The target is 30S ribosomal protein S30, or possibly one domain of it. The site is a face of β-strands with a neighboring loop and helix, where hydrophobic side chains lie among charged ones.

Target sequence: MKIEIKSKNIDLTENLQRHIARQIEFGLGRLSRHIRKVSVRLADINGPRGGVDQYCQLIISMDQLPDVLIEDTASDLTFAVNRAADRASRTVSRKIRQSRQFAPMAPMDQLG

The binder is an antibody Fv with a heavy chain (HC) and a light chain (LC), each numbered sequentially.

Starting design: VH: QVQLQESGPGLVKPSQTLSLTCSFSGFSLGTDYGSVGWIRQPSGKGLEWLAYILGNDNKNYNPSLKSRLTISKDTSKNQVSLKITSVTAADTAVYFCARGAYFHAQYWGQGTLVTVSS VL: DIQMTQSTSSLSASVGDRVTITCRASQRIEDDLAWYQQKPGKAVKLLIYYASNLYSGVPSRFSGSGSGTDYTLTISSLQQEDFATYFCQQGYSNAWTFGQGTKLEIK

Co-folded model of the target and the binder:
């Protein structure tokens, strides 16, 4: 699972990039055999006054399934990334499960 | 799968207000905290971005058109609307709605033609 | 605002040719550049995002390159279905702008 991270209006230090990559791996790592790439785009889309909006876009390139797009905003960048990754994990798990609905699989916990 | 579909009046008289609706499926602005935007294309010309709205109701407008534009959403109906006031022939275009509109537009509707004519 | 310029409005090429379409920004846009394909009567398709990333489902013959102000879309071996108009778009500013388009005609 390849992870690419780029930003706009955010000082994306090497330490911060590593931390974000670990957040993505933590949220999506167990689904990695179904994921070719995760493209992470980060921005400070701030309204000049009404607080700071940290924006996270995830594009999850799937093996043999359509891409998954997740977008989120929060006042804290790492919270936006964590919530986006968690939502992506649930969405990807659902799509994998749906793609297997005709397979003779035992009723067990799916990815999740 | 993400799908978007535009609907509009087809024909609008000059000085009137143009109202457009984007109906979408495969995502929700309430739960996905995403964005929907509007782009238009006059016949034989390039693309012009108009506006976008995020799930948290943050909005952004093309500065050259801002005084005439209003974008809004109805999260329960999975709809985003655009109004353009005081239309002229220059507003004749195909109007597209799209998802992922903050950095780039990943999913586009097929577009709806609006003609401004007397 | 940031102007995007595609210097060629129309380009003719044969199936199998290598085709290059260029796009220039009026200022540096830090790779915040996308390429789109438009065919009559069809929804616009994203091909390339962030200057060089191939969007899912797009054939590998498409590639993007460039940096700063100068960006390029390349089709390594032109196919019949690649007949279309191609637009670049910057997302660096909060007010998106598009190039005027390059119509690719297969000859």
């Amino acid at each position: 699972m390849k992870i690419e991270i780029k930003s706009k209006n955010i000082d994306l230090t090497e330490n911060l990039q590593r931390h974000i990559a670990r957040q993505i791996e933590f949220g999506l790592g167990r689904l990695s055999r179904h994921i070719r790439k995760v493209s992470v785009r980060l921005a400070d889309i701030n309204g000049p006054r009404g607080g700071v909006d940290q924006y996270c876009q995830l594009i999850i390139s799937m093996d043999q399934l359509p891409d998954v797009l997740i977008e989120d905003t929060a006042s804290d960048l790492t919270f936006a990334v964590n919530r986006a990754a968690d939502r992506a994990s649930r969405t990807v798990s659902r799509k994998i499960r749906q793609s297997r609905q005709f397979a003779p699989m035992a009723p067990m916990d799916q990815l999740g | 799968q993400v799908q978007l579909q535009e609907s509009g009046p087809g024909l609008v008289k000059p000085s009137q207000t143009l109202s457009l609706t984007c109906s979408f499926s495969g995502f929700s602005l309430g739960t996905d905290y995403g964005s929907v935007g509007w782009i238009r294309q006059p016949s034989g010309k390039g693309l012009e971005w108009l506006a976008y709205i995020l799930g948290n109701d943050n909005k952004n407008y093309n500065p050259s058109l801002k005084s005439r534009l209003t974008i809004s959403k109805d999260t329960s109906k999975n709809q985003v609307s655009l109004k353009i006031t005081s239309v002229t022939a220059a507003d004749t275009a195909v109007y597209f709605c799209a998802r992922g509109a903050y950095f780039h537009a990943q999913y586009w509707g097929q577009g709806t033609l609006v003609t401004v004519s007397s | 605002d940031i102007q995007m310029t595609q210097s060629t409005s129309s380009l003719s090429a044969s199936v199998g040719d290598r085709v290059t379409i260029t796009c220039r920004a009026s200022q540096r846009i830090e790779d915040d550049l996308a390429w789109y394909q438009q065919k009559p009567g069809k929804a616009v398709k994203l091909l390339i995002y962030y200057a060089s990333n191939l969007y899912s489902g797009v054939p590998s013959r498409f590639s993007g390159s460039g940096s700063g102000t100068d960006y390029t879309l390349t089709i390594s071996s032109l196919q019949q279905e690649d007949f279309a108009t191609y637009f670049c778009q910057q997302g660096y500013s909060n007010a998106w702008t598009f190039g005027q388009g390059t119509k690719l005609e297969i000859k």

All structures and outcomes here are computed, so they are plausible predictions that no measurement has confirmed. Each trial is compared with the template, the best design up to that point.

## Trial 1: HC F103I

Can isoleucine stand in for phenylalanine in CDR-H3? Predicted affinity falls sharply. HC Phe103 rests against target Arg41 and Tyr55, whereas the variant cannot be placed reliably. A flat ring probably fits these two planar groups better than a branched chain does.

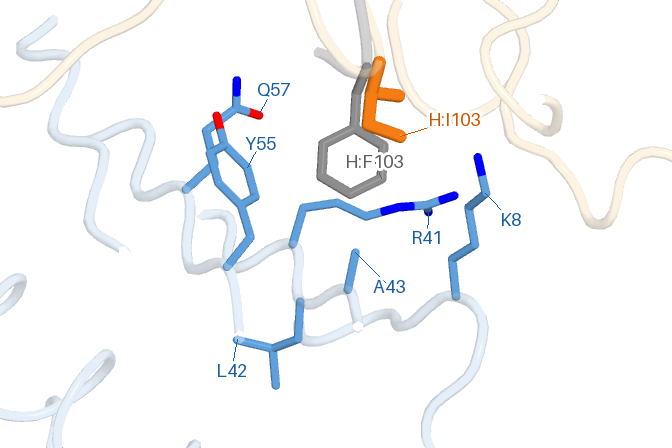
HC F103I is laid onto the template's pose near target Arg41 and Tyr55, with the old side chain gray, the new one orange and target residues blue. In every panel, a dashed line is a polar contact in that particular model; the description keeps to bonds found in a majority of the models.

## Trial 2: HC Y33P

What does proline do at this CDR-H1 position? Its predicted effect is strongly negative. HC Tyr33 lies against target Asp72 and Arg87, and no dependable complex emerges with proline. Besides removing the aromatic ring, proline restricts the backbone and may distort the loop.

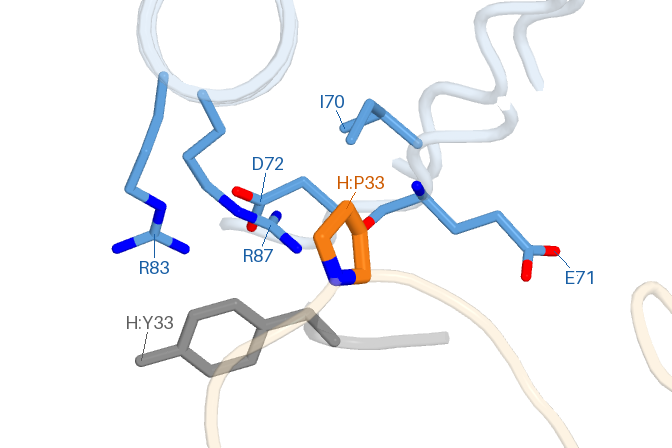
HC Y33P is laid onto the template's pose beside target Asp72 and Arg87.

## Trial 3: LC Y49Q

How does glutamine fare in place of this framework tyrosine? The calculation heavily disfavors it. LC Tyr49 contacts target Ile59, a hydrophobic side chain that a flexible amide would probably cover poorly. The variant's own contacts are too uncertain to describe.

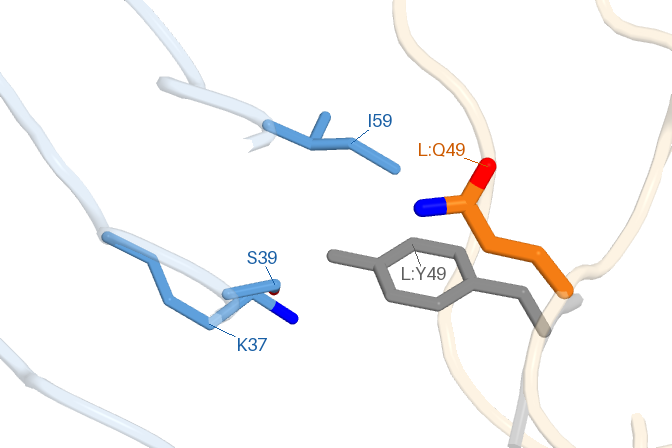
LC Y49Q is shown with target Lys37, Ser39 and Ile59.

## Trial 4: HC Y33D

What follows when the CDR-H1 tyrosine becomes aspartate? Predicted affinity rises, and the replacement enters the template. Where tyrosine leans on target Asp72 and Arg87, HC Asp33 forms a salt bridge with Arg87. That attraction seems to outweigh the like charge of nearby Asp72. Elsewhere, HC Thr31 loses its backbone hydrogen bond to target Arg87, while LC Ser56 gains a bond to the backbone of target Asp67.

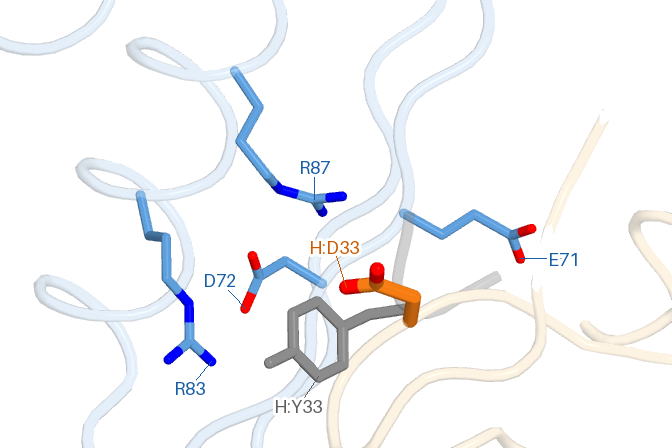
HC Y33D appears among target Asp72, Arg83 and Arg87.

## Trial 5: HC G100K

Does lysine suit this glycine position in CDR-H3? Predicted affinity drops steeply. HC Gly100 only grazes target Glu71. Lysine could in principle pair with that acid, but the model finds no convincing arrangement. The loop may need glycine's small size or backbone freedom.

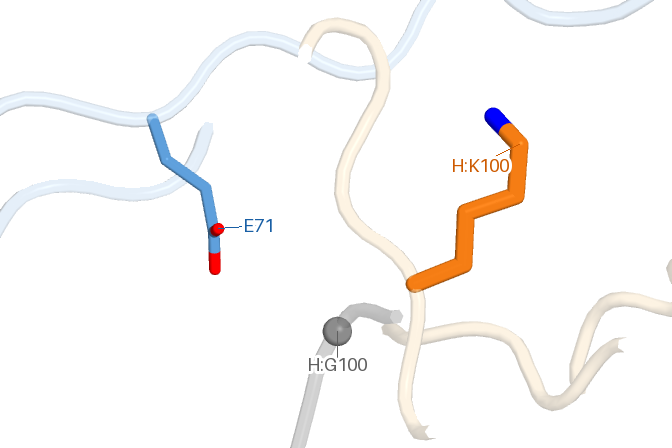
HC G100K is drawn with target Glu71.

## Trial 6: LC S56V

What happens when valine replaces serine in CDR-L2? The predicted effect is large and negative. LC Ser56 sits against target Pro66 and Asp67 and hydrogen-bonds with the latter. The variant's placement is uncertain, but valine is bulkier and lacks the hydroxyl that reaches the Asp67 backbone, and either difference could matter.

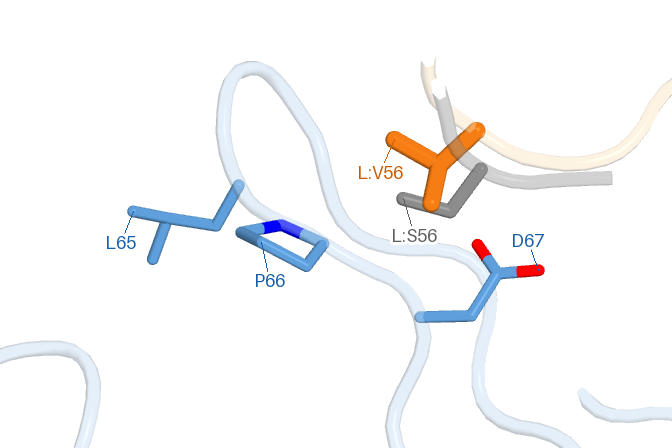
LC S56V is shown beside target Leu65, Pro66 and Asp67.

## Trial 7: HC R99M

Can methionine do the job of arginine in CDR-H3? It is disfavored by the calculation. Both side chains touch target Leu69. Nearby, HC Leu54 gains contact with target Tyr55, while HC Phe103 loses contact with target Gln57. This mixed exchange does not clearly explain the decline.

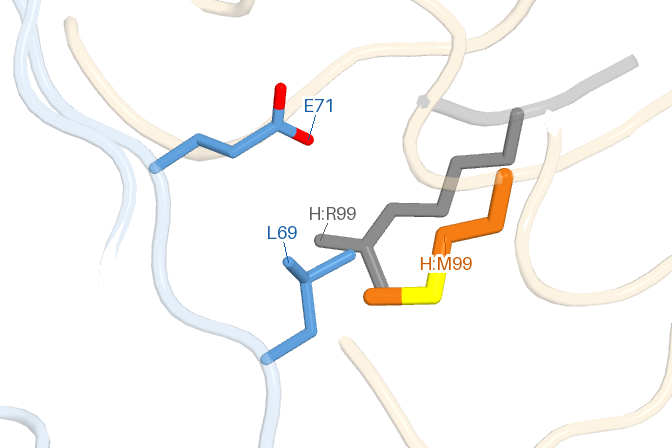
HC R99M appears with target Leu69 and Glu71.

## Trial 8: LC D32Y

What comes of exchanging an acid for an aromatic ring in CDR-L1? The predicted effect is positive, and the variant becomes the template. LC Asp32 forms a salt bridge with target Arg41, whereas tyrosine lies against both Arg41 and Lys6. The backbone of LC Glu30 also gains a hydrogen bond to target Lys6. Lysine and arginine have long hydrocarbon stems, and covering them may be worth more than an exposed charge pair.

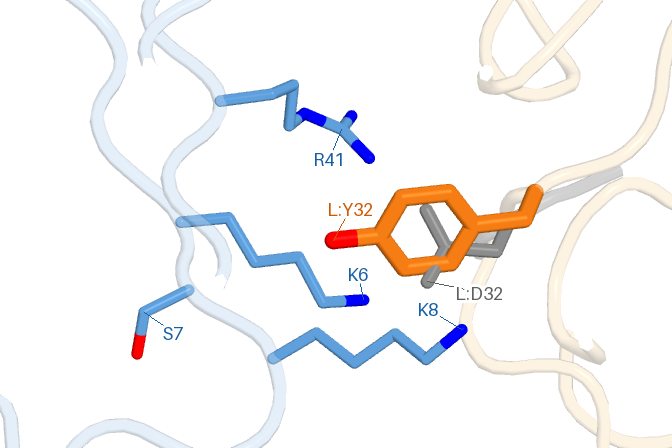
LC D32Y is drawn among target Lys6, Ser7, Lys8 and Arg41.

## Trial 9: HC G34R

How does CDR-H1 respond to arginine in place of glycine? Predicted affinity falls far below the template's. HC Gly34 makes only glancing contact with target Glu71, and the variant yields no trustworthy complex. Crowding or backbone strain probably overrides any attraction between the opposite charges.

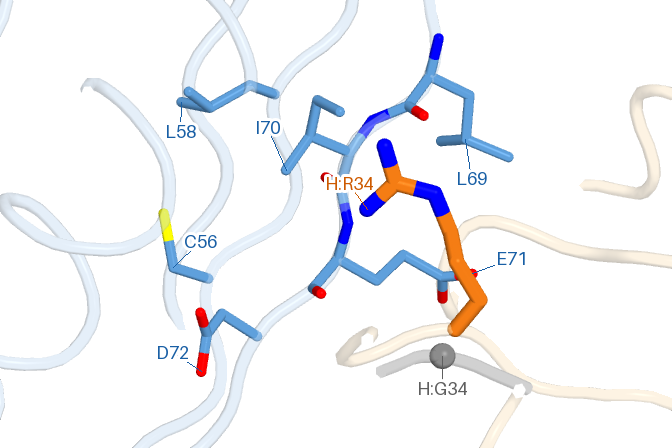
HC G34R is laid onto the template's pose near target Leu69, Ile70, Glu71 and Asp72.

## Trial 10: HC Y102R

Is arginine a match for this CDR-H3 tyrosine? The calculation strongly disfavors the replacement. HC Tyr102 covers target Ala43, Ile45 and Tyr55, while the arginine variant has no well-defined position. This largely nonpolar patch would likely do little to compensate a charged group for losing its surrounding water.

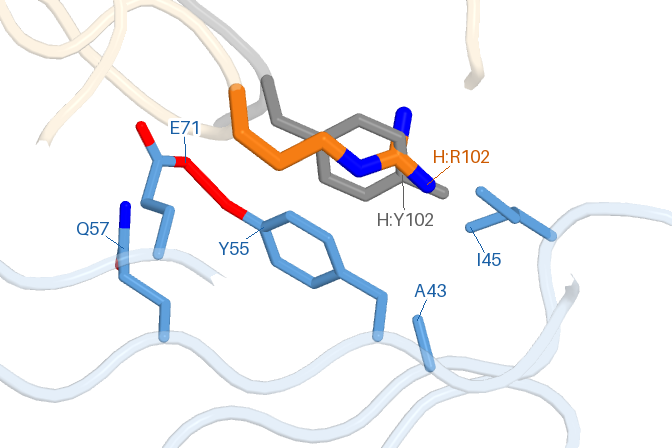
HC Y102R is shown with target Ala43, Ile45 and Tyr55.

## Trial 11: HC F103T

What does a small polar residue do in place of the CDR-H3 phenylalanine? Threonine lowers predicted affinity greatly. In the current template, HC Phe103 touches target Arg41, Tyr55 and Gln57, but the variant's contacts cannot be assigned. Together with the isoleucine result, this suggests a need for a broad aromatic surface.

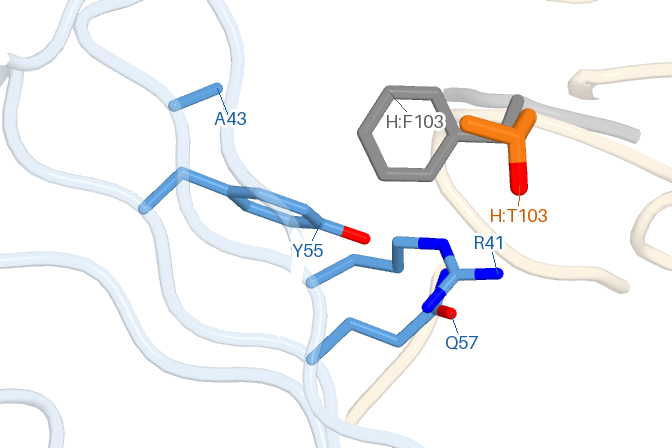
HC F103T appears beside target Arg41, Tyr55 and Gln57.

## Trial 12: HC Y102D

How does a negative charge fare at HC position 102? The predicted effect is severely negative. Aspartate removes the ring that spans target Ala43, Ile45 and Tyr55, and the modelled complex becomes unreliable. Since both charges do poorly, the patch probably calls for a large, uncharged partner.

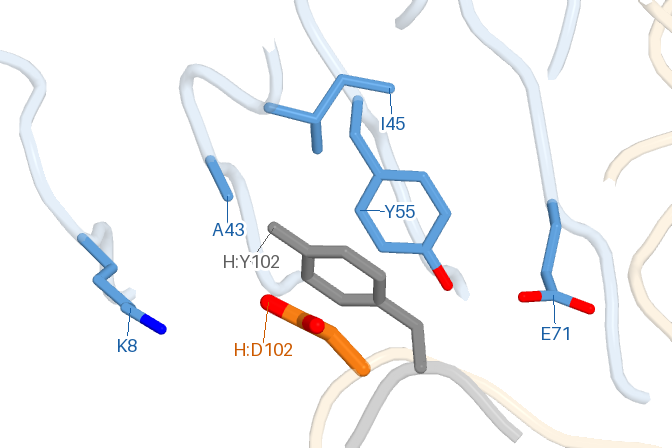
HC Y102D is laid onto the template's pose by target Ala43, Ile45 and Tyr55.

## Trial 13: LC Y32F

What if the CDR-L1 tyrosine loses its hydroxyl? Phenylalanine is favored by the calculation and is carried forward in the template. The ring stays against target Arg41 and trades Lys6 for Ser7, while LC Glu30 loses its backbone bond to target Lys6. Across the interface, HC Leu54 gains contact with target Tyr55, HC Phe103 reaches target Ala43, and HC Arg99 hydrogen-bonds to the backbone of target Leu69. Removing the hydroxyl may let the whole Fv settle more snugly.

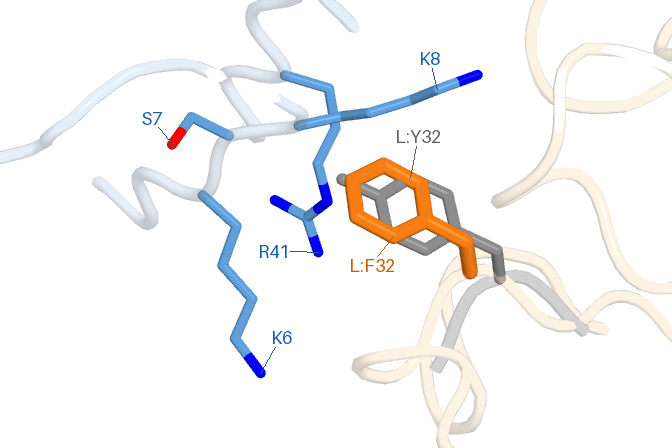
LC Y32F is drawn with target Lys6, Ser7 and Arg41.

## Trial 14: LC Y49I

Is an aliphatic side chain enough at this framework position? With isoleucine, predicted affinity falls a long way. LC Tyr49 now both touches target Ile59 and hydrogen-bonds to target Ser61. The variant cannot be positioned with confidence, perhaps because isoleucine has neither tyrosine's reach nor its hydroxyl.

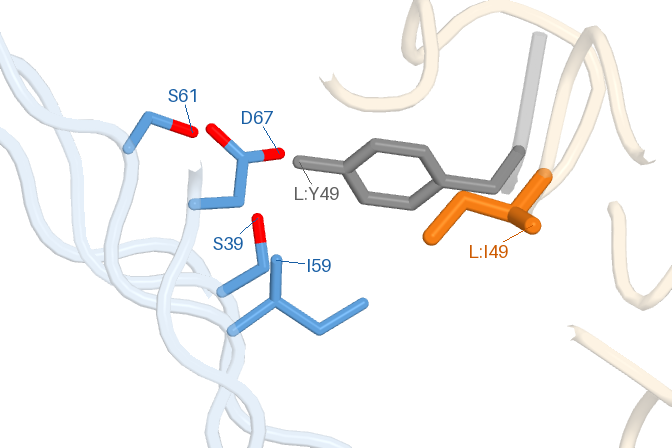
LC Y49I is shown near target Ile59 and Ser61.

## Trial 15: HC D32N

How much does the charge of this CDR-H1 aspartate matter? Predicted affinity is essentially unchanged with asparagine, and the template keeps aspartate. HC Asn32 retains the backbone-to-backbone hydrogen bond with target Thr73 and still touches target Arg83. It gives up the Arg83 salt bridge and the packing against Thr73, and HC Leu54 parts from target Tyr55. This salt bridge apparently adds little.

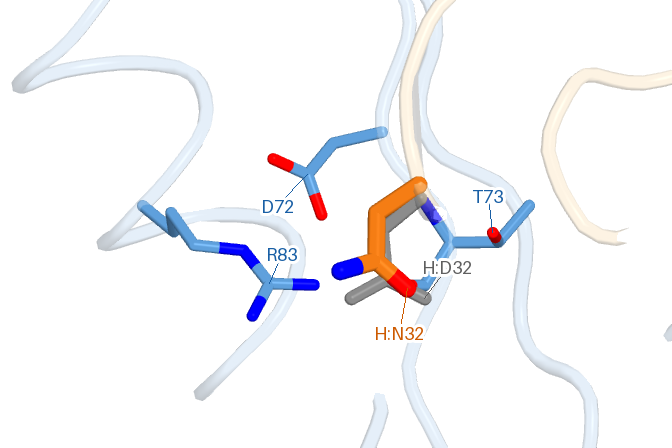
HC D32N appears with target Asp72, Thr73 and Arg83.

## Trial 16: LC S56N

Can another polar residue take over from the CDR-L2 serine? Asparagine is heavily disfavored by the calculation. It still touches target Asp67, but lacks serine's hydrogen bond to that residue's backbone and its contact with target Pro66. LC Tyr49 also loses its bond to target Ser61. With valine faring poorly too, this spot seems to suit a small side chain bearing a hydroxyl.

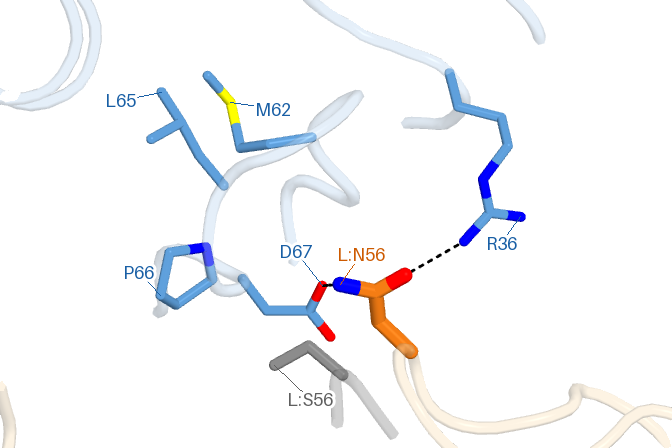
LC S56N is drawn beside target Leu65, Pro66 and Asp67.

## Trial 17: LC S93Q

What does a longer polar side chain do in CDR-L3? Glutamine brings a large fall in predicted affinity. The backbone of LC Ser93 hydrogen-bonds to target Lys8, which LC Gln93 scarcely reaches. Farther away, HC Asp32 loses its backbone bond with target Thr73 and its packing against target Arg83. The extra bulk may shift the way the Fv sits.

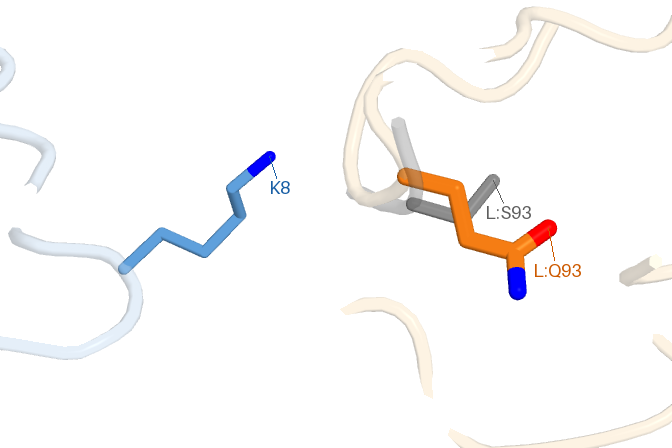
LC S93Q is shown with target Lys8.

## Trial 18: LC Y49M

How does flexible methionine compare with the framework tyrosine? Its predicted effect is strongly negative. Methionine keeps the contact with target Ile59 but loses the hydrogen bond to Ser61, and LC Ser56 loses its hold on target Pro66 and the Asp67 backbone. HC Asn58 exchanges contact with target Ile45 for a bond to the Asn46 backbone. All three replacements of LC Tyr49 suggest that its rigid, hydroxyl-tipped ring helps seat this edge of the interface.

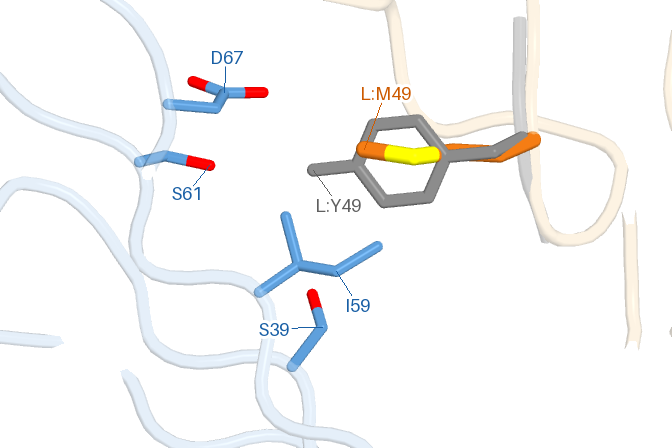
LC Y49M appears among target Ser39, Ile59, Ser61 and Asp67.

## The resulting design

The best design overall is HC Y33D + LC D32F, the second replacement arriving by way of tyrosine. Its predicted affinity is far above that of the start, and its interface is modelled with moderate confidence.

Final design: VH: QVQLQESGPGLVKPSQTLSLTCSFSGFSLGTDDGSVGWIRQPSGKGLEWLAYILGNDNKNYNPSLKSRLTISKDTSKNQVSLKITSVTAADTAVYFCARGAYFHAQYWGQGTLVTVSS VL: DIQMTQSTSSLSASVGDRVTITCRASQRIEDFLAWYQQKPGKAVKLLIYYASNLYSGVPSRFSGSGSGTDYTLTISSLQQEDFATYFCQQGYSNAWTFGQGTKLEIK

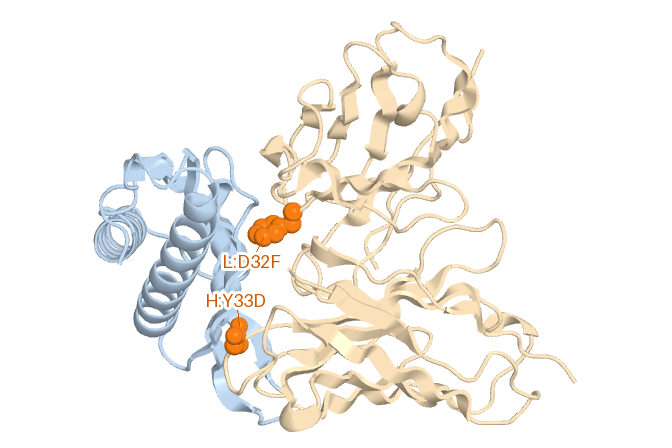
The whole complex shows the target in pale blue and the binder in pale orange, with the side chains of HC Y33D + LC D32F as orange spheres.

## What the target wants from a binder

The predictions favor aromatic side chains across the target's strands. HC Tyr102 covers target Ala43, Ile45 and Tyr55, while HC Phe103 and LC Phe32 both meet target Arg41. LC Tyr49 combines contact with target Ile59 and a hydrogen bond to Ser61. At LC position 32, a plain ring is preferred to tyrosine, and both are preferred to an acid despite the basic neighbors.

Along the helix, the calculation favors aspartate at HC position 33, facing target Arg87, whereas HC position 32 accepts either aspartate or asparagine. It also favors keeping HC Arg99 by target Leu69, and the small LC Ser56 and LC Ser93 by target Asp67 and Lys8, respectively.

The predictions argue against removing the rings at HC positions 102 and 103 or LC position 49, enlarging either serine, putting proline at HC position 33, or placing long basic side chains at HC Gly34 and Gly100, even with target Glu71 close by.